The starting design was an antibody Fv that lay across a helix and the neighbouring loops and strands of its target, a beta-hydroxyacyl-ACP dehydratase from Caulobacteraceae. All structures and binding effects were computed with a model, not measured.

Target sequence: MTSAFTINPDHPALPGHFPGNPVAPGVVVVEHLIDALARAHPGRVCTGVRRMKFLRLLRPGETVQVSFGEAKADGITVKASVAGEPLVDGRLSLAPV

Starting design: VH: QVQLKESGPGLVAPSQSLSITCTVSGFSLTDAYVNWVRQPPEKGLEWLGMIIRGGLGFYNSALKSRLSITKDNSKSQVFLKMNSLQTDDTARYYCAMHDARKPREYWGQGTLVTVSA VL: NIMMTQSPSSLAVSAGEKVTMSCKSSQSLLLKFFEVYFVAWYQQKPGQSPKLLIYWASKRYSGVPDRFTGSGSGTDFTLTINSVQTEDLAVYYCHQSDLLSTFGGGTKLEIK

The two are predicted to dock like this:
Amino acid sequence: MTSAFTINPDHPALPGHFPGNPVAPGVVVVEHLIDALARAHPGRVCTGVRRMKFLRLLRPGETVQVSFGEAKADGITVKASVAGEPLVDGRLSLAPV
Amino acid sequence: QVQLKESGPGLVAPSQSLSITCTVSGFSLTDAYVNWVRQPPEKGLEWLGMIIRGGLGFYNSALKSRLSITKDNSKSQVFLKMNSLQTDDTARYYCAMHDARKPREYWGQGTLVTVSA
Amino acid sequence: NIMMTQSPSSLAVSAGEKVTMSCKSSQSLLLKFFEVYFVAWYQQKPGQSPKLLIYWASKRYSGVPDRFTGSGSGTDFTLTINSVQTEDLAVYYCHQSDLLSTFGGGTKLEIK
Repeated sequence: MTSAFTINPDHPALPGHFPGNPVAPGVVVVEHLIDALARAHPGRVCTGVRRMKFLRLLRPGETVQVSFGEAKADGITVKASVAGEPLVDGRLSLAPV
Repeated sequence: QVQLKESGPGLVAPSQSLSITCTVSGFSLTDAYVNWVRQPPEKGLEWLGMIIRGGLGFYNSALKSRLSITKDNSKSQVFLKMNSLQTDDTARYYCAMHDARKPREYWGQGTLVTVSA
Repeated sequence: NIMMTQSPSSLAVSAGEKVTMSCKSSQSLLLKFFEVYFVAWYQQKPGQSPKLLIYWASKRYSGVPDRFTGSGSGTDFTLTINSVQTEDLAVYYCHQSDLLSTFGGGTKLEIK
């Protein structure tokens, strides 16, 4: 099952909206991926980020499509894309709720 | 008035575990990213890890096997645990908070932890 | 792991002089999500906690005097103090962040 999210153009991590926010945009994306994981696998919780590659520029207003690989005892692969172009390739650690 | 205060054991024997509490007043942890940073005497700053709003932790890769960062939003507390302490873990330990919604950063004064037999 | 190498490790200048210090990363710090560098500079005066001076490589934090200027791109970043004041005696740290963070080793500034 896939899910999607969009970065709000007014998000404080975006350049020019709240200049001076020290929060890295990667953290924002990770928070969205964790939310997507909770929806896709309600019996599991993310316990860590094993690997996370950010493969392209993400512009405000773009819709990010998220997909997960097979859930295994210790983790799950996550991929994200924008209009078919790879955005994220990563792996999350899992544990039972 | 946002304030951060670290509270730790002061003196710890080698091979034991360290627990430090960062108490945050005047701000909700549900809107905060909290980092832990240490500084050995006469040396530079070393980043230990961060806990994001949802409670997931990120850690310095060299120390990851010994570190755990957790929090209790209702008590406004963030916890650092470090296992298997050695004398070179002697340092001042700081918590620092970044406001997720505004360009504001706050530091505690740090707490000295000495690891000695 | 990204390494941050600062130079010089220390320097001494007279009040009113211009100071430039360097920070180099082991790989490009351009975040692919946005065209910004999450590079910061911190000031730590003796006996005090670190204070944020500069973020996003070149933006001054609230309350920071305009004599402090950050610049750079890619792997090479600088902090410049255009007219050093006696209260600028401190160690200065560069810092990068993404999901993980790294501090540089520090540059100690002394006032003659």

With each chain numbered sequentially, heavy-chain Y33 formed a hydrogen bond and heavy-chain R53 a salt bridge to target E31. Light-chain L99 rested on a hydrophobic patch of target V27, V30, M52 and F54, while the first light-chain binding loop gathered around target P25.

The first candidate combined heavy-chain Y33F and I52L with light-chain D98V, and the modelled interaction got weaker. Both new heavy-chain residues still met target V27, but phenylalanine lacked the hydroxyl that had bonded to target E31, a plausible source of the loss.

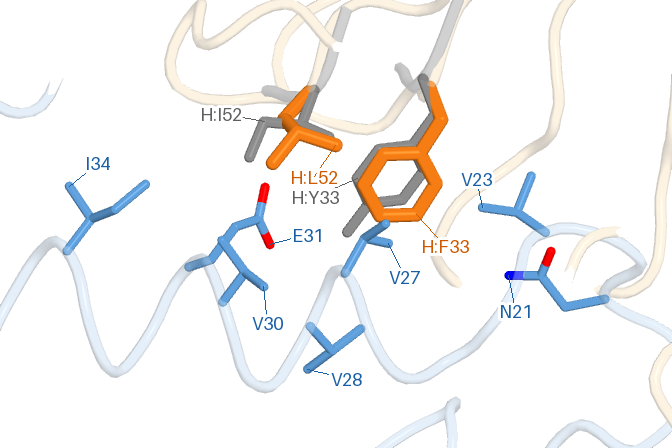
Heavy-chain Y33F and I52L are shown near target V27 and E31, with old side chains gray, new ones orange and target residues blue. Each close-up shows one of several predicted models, with close polar atoms joined by dashes; some don't hold up in repeat predictions, and the text doesn't count them.

Heavy-chain L56E with light-chain Y55K was predicted to destabilize the complex greatly, and no reliable pose emerged. The leucine had covered target I34 and C46 to G48, and the tyrosine target P19 and G20. These uncharged surfaces probably offered little compensation for burying a charge.

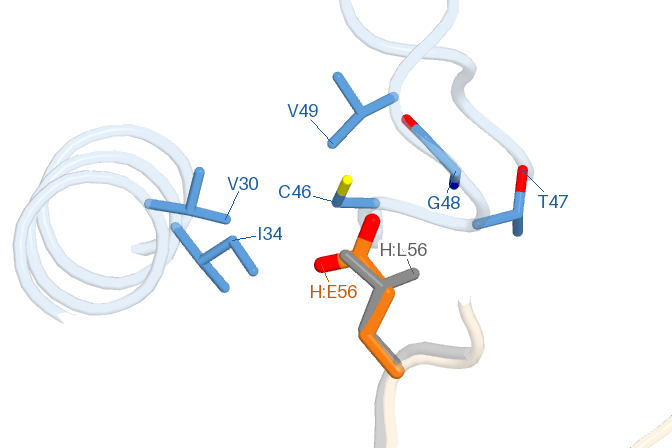
Heavy-chain L56E is overlaid on the earlier pose beside target I34, C46, T47 and G48.

Pairing heavy-chain R53P with light-chain L31D made binding less likely, by the model. Proline gave up the salt bridge to target E31, and aspartate only grazed target P25, where leucine had packed. Either loss could have contributed.

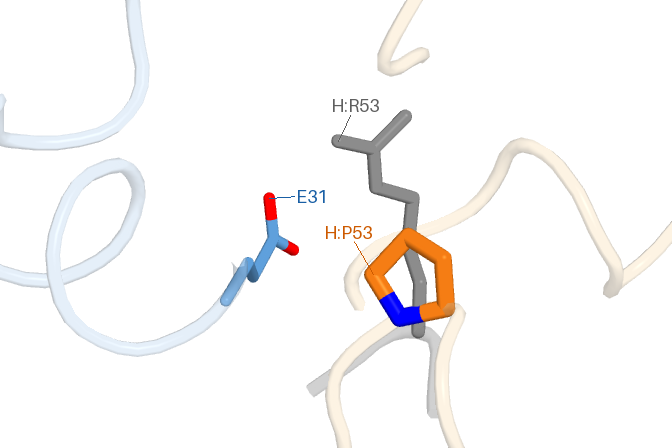
Heavy-chain R53P is shown with target E31.

A candidate carrying heavy-chain F58E and light-chain F38Y and K59Q was inferior by the score. The glutamate and tyrosine made hydrogen bonds to the backbones of target V49 and A13, respectively. These apparently did not repay the aromatic packing lost against target V49 and P22 to A24.

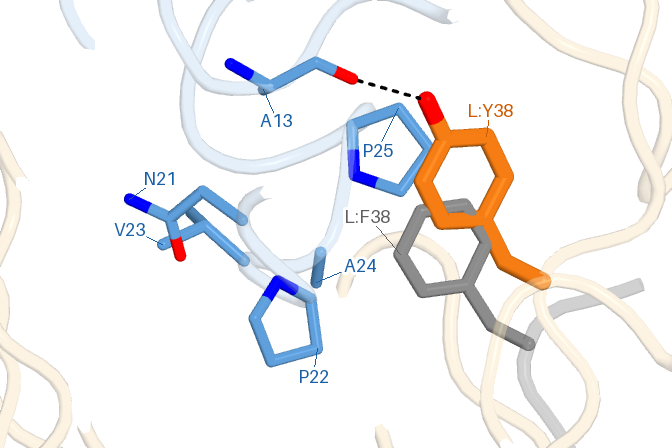
Light-chain F38Y is shown with target A13 and N21 to P25.

With heavy-chain Y33N, H98M and K102N, the modelled interaction became much weaker. The short heavy-chain N33 scarcely reached target V27 and E31, and methionine lost the histidine's contact with target P22. The binder also shifted, perhaps because it was less firmly anchored.

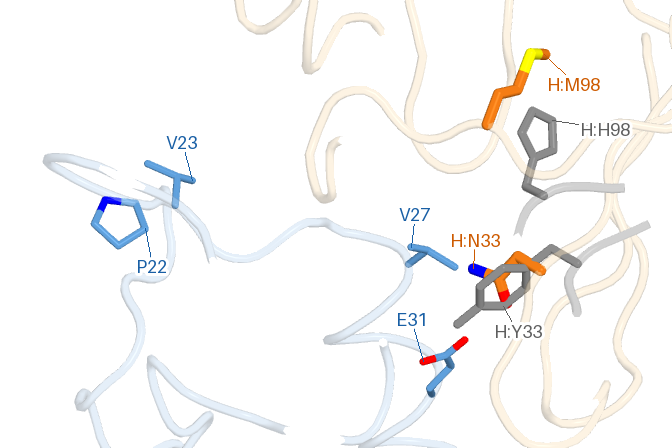
Heavy-chain Y33N and H98M appear beside target P22, V27 and E31.

Heavy-chain Y33V and R53E, together with light-chain V36F, left the design far less likely to bind, by the model, and its placement uncertain. Both polar partners of target E31 were gone, and the new glutamate may have repelled it.

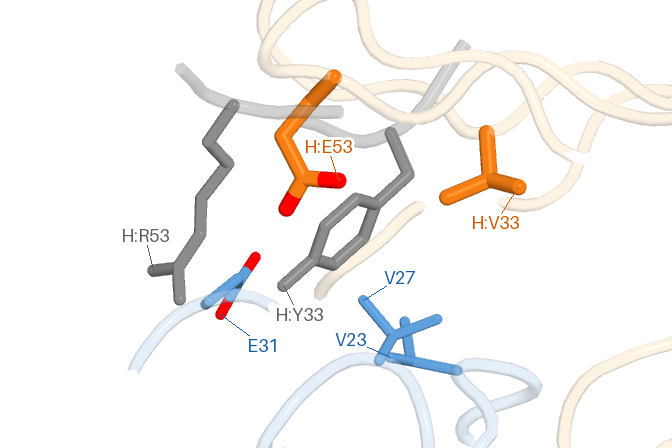
Heavy-chain Y33V and R53E are superimposed on the earlier pose near target V27 and E31.

Light-chain L31V, F33W and V36W left the score essentially unchanged. Light-chain W33 preserved most of the phenylalanine's contacts, including a backbone hydrogen bond to target L58, and light-chain W36 still met target P15. The larger rings seemed to be tolerated without reaching anything new.

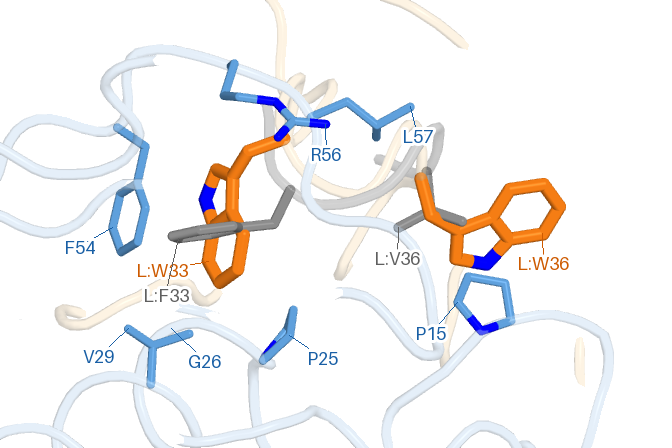
Light-chain F33W and V36W are shown among target P15, P25, V29 and F54.

The combination of heavy-chain Y33D and L56V with light-chain E35D was predicted to destabilize the complex. Heavy-chain D33 put a negative charge beside target E31, probably exchanging a hydrogen bond for repulsion, while the smaller valine no longer touched target T47.

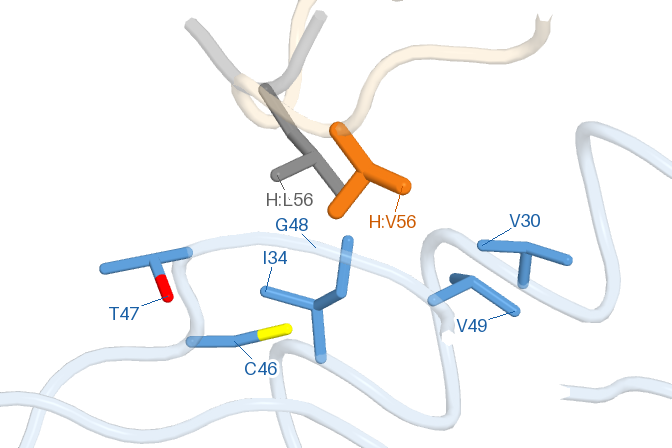
Heavy-chain L56V is shown against target I34 and C46 to V49.

Heavy-chain R101W and light-chain K59Y strengthened the modelled interaction. The original basic side chains had only brushed the surface, whereas tryptophan packed against target H11 and A13, and tyrosine against target H17 and F18. Broad rings probably suited these loops better than flexible charges, although their separate contributions were unresolved. Both replacements were carried forward in the best design so far.

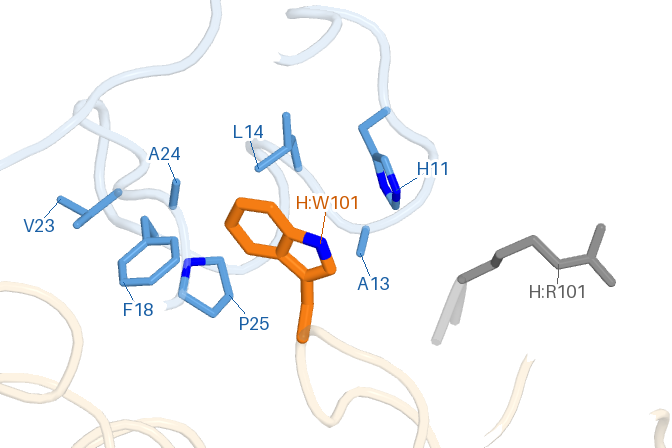
Heavy-chain R101W is shown near target H11 and A13, with the old binder overlaid on the new pose.

Adding heavy-chain G54A and light-chain K32P made no appreciable difference to predicted binding. The pose moved, the alanine backbone bonded to target E31, and heavy-chain W101 reached target I7, while light-chain position 32 had no stable contact before or after. The contacts did not explain the lack of benefit, and neither replacement was kept.

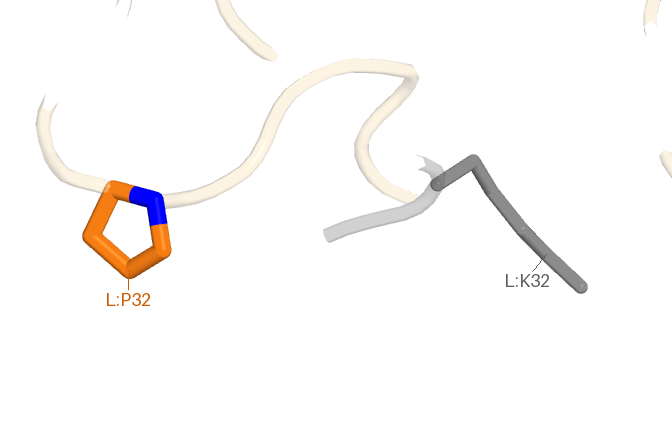
Light-chain K32P is shown with the old binder overlaid on the new pose and no target residue near enough to draw.

Heavy-chain Y33P and F58N with light-chain L99T proved far inferior by the score, and the model could not place the binder reliably. Three large side chains that had contacted target V27, V30, E31, V49 and M52 were replaced by smaller ones, presumably stripping away much of the packing.

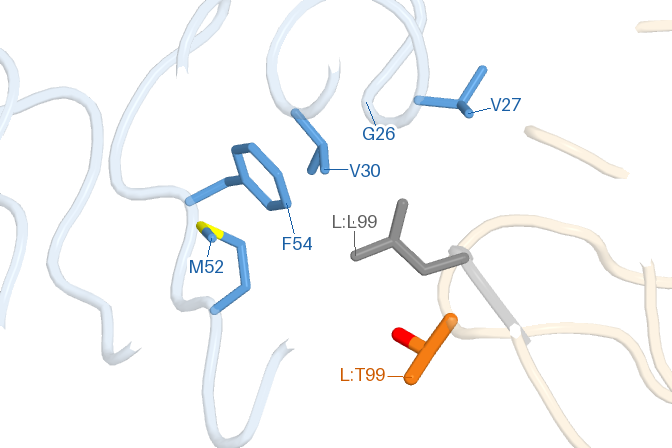
Light-chain L99T is laid over the earlier pose near target V27, V30 and M52.

Light-chain F34L, Y59F and L99E were predicted to destabilize the complex severely. No dependable structure resulted, but a likely cause was the glutamate, which introduced charge where leucine had met the nonpolar target V27, V30 and M52.

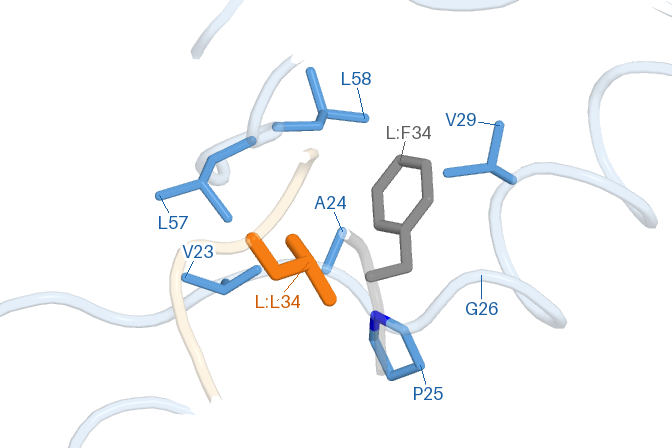
Light-chain F34L is superimposed on the earlier pose beside target P25, L57 and L58.

The candidate with light-chain F34Y, E35L and D98E was more likely to bind, by the model. In a shifted pose, light-chain position 34 left target P25 for R56 and L57, and the tyrosine hydrogen-bonded to the target R56 backbone. The glutamate packed against target F54, while the leucine found no lasting partner. Heavy-chain M50 and light-chain Y37 also gained contacts, so the benefit may have come from the overall repositioning. All three replacements entered the best design so far.

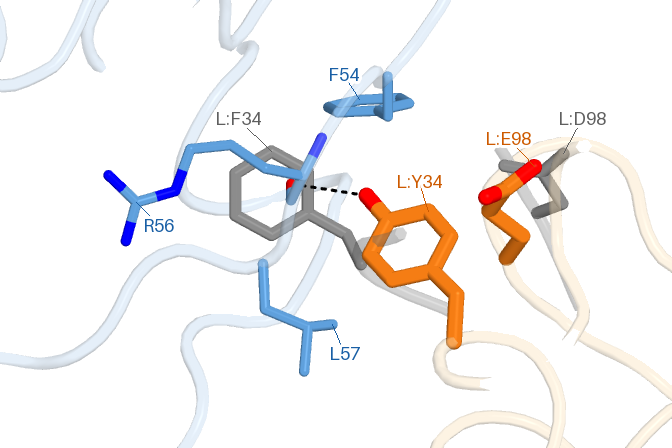
Light-chain F34Y and D98E appear with target F54, R56 and L57, the old binder being overlaid on the new pose.

After heavy-chain R53S and light-chain Y59R and L99K, the modelled interaction was far weaker, with no well-defined pose. Serine could not reproduce the salt bridge to target E31, and lysine probably suited the hydrophobic patch around target M52 no better than glutamate had.

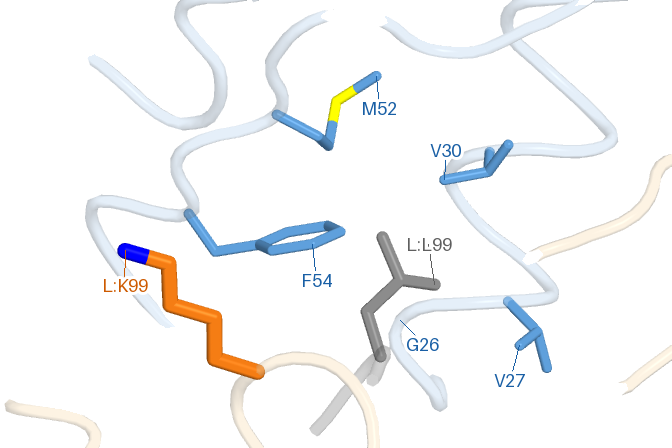
Light-chain L99K is overlaid on the earlier pose among target V27, V30, M52 and F54.

Heavy-chain Y33I and A100E gave a candidate that was inferior by the score. Isoleucine retained contact with target V27 but lost the hydrogen bond to target E31. The glutamate gained packing on target V28, yet brought a probably unfavorable like charge close to target E31.

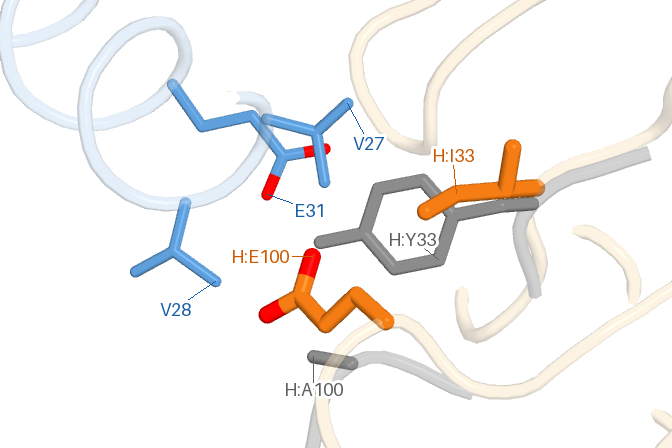
Heavy-chain A100E and Y33I are shown beside target V27, V28 and E31.

Heavy-chain T30S, F58L and K102S were predicted to stabilize the complex, and all were retained. Leucine preserved the nonpolar contact with target V49, heavy-chain S102 touched target H17 where lysine had met target A13, and heavy-chain S30 stayed off the interface. These modest differences did not clearly account for the gain.

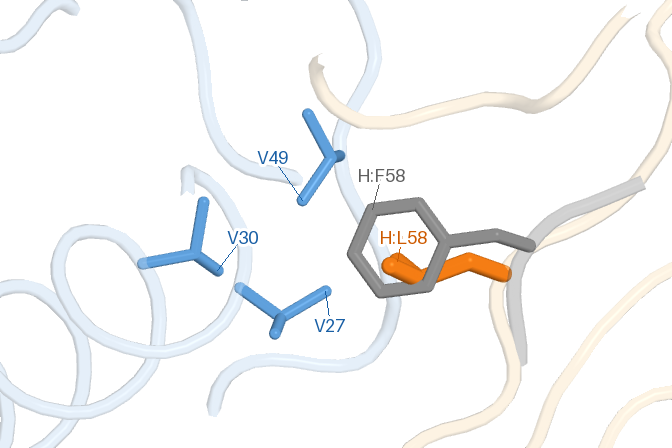
Heavy-chain F58L is shown with target V27, V30 and V49.

That candidate was the best overall, far superior to the start by the score, and its interface was confidently predicted. It carried heavy-chain T30S, F58L, R101W and K102S, and light-chain F34Y, E35L, K59Y and D98E.

Final design: VH: QVQLKESGPGLVAPSQSLSITCTVSGFSLSDAYVNWVRQPPEKGLEWLGMIIRGGLGLYNSALKSRLSITKDNSKSQVFLKMNSLQTDDTARYYCAMHDAWSPREYWGQGTLVTVSA VL: NIMMTQSPSSLAVSAGEKVTMSCKSSQSLLLKFYLVYFVAWYQQKPGQSPKLLIYWASYRYSGVPDRFTGSGSGTDFTLTINSVQTEDLAVYYCHQSELLSTFGGGTKLEIK

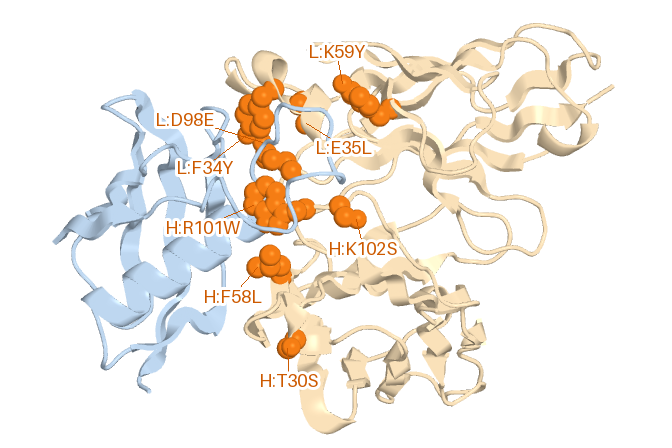
The whole final complex is shown with the target pale blue, the binder pale orange and the side chains that differ from the start as orange spheres.

Because replacements always came in groups, the preferences of single positions remained inferences. At target E31, the predictions favored a hydrogen-bonding tyrosine at heavy-chain 33 and a positively charged arginine at heavy-chain 53. They favored leucine at light-chain 99 against target V27, V30, M52 and F54, and sizeable nonpolar side chains such as leucine at heavy-chain 56 and 58 along target T47 to V49. Predicted gains accompanied aromatic residues on the target's loops: tryptophan at heavy-chain 101, which ended among target I7, A13, L14 and V23 to P25, and tyrosines at light-chain 34 and 59, against target L57 and P19. The predictions argued against removing the partners of target E31, placing acidic residues beside it, or exchanging the leucines on the hydrophobic surfaces for polar or charged side chains.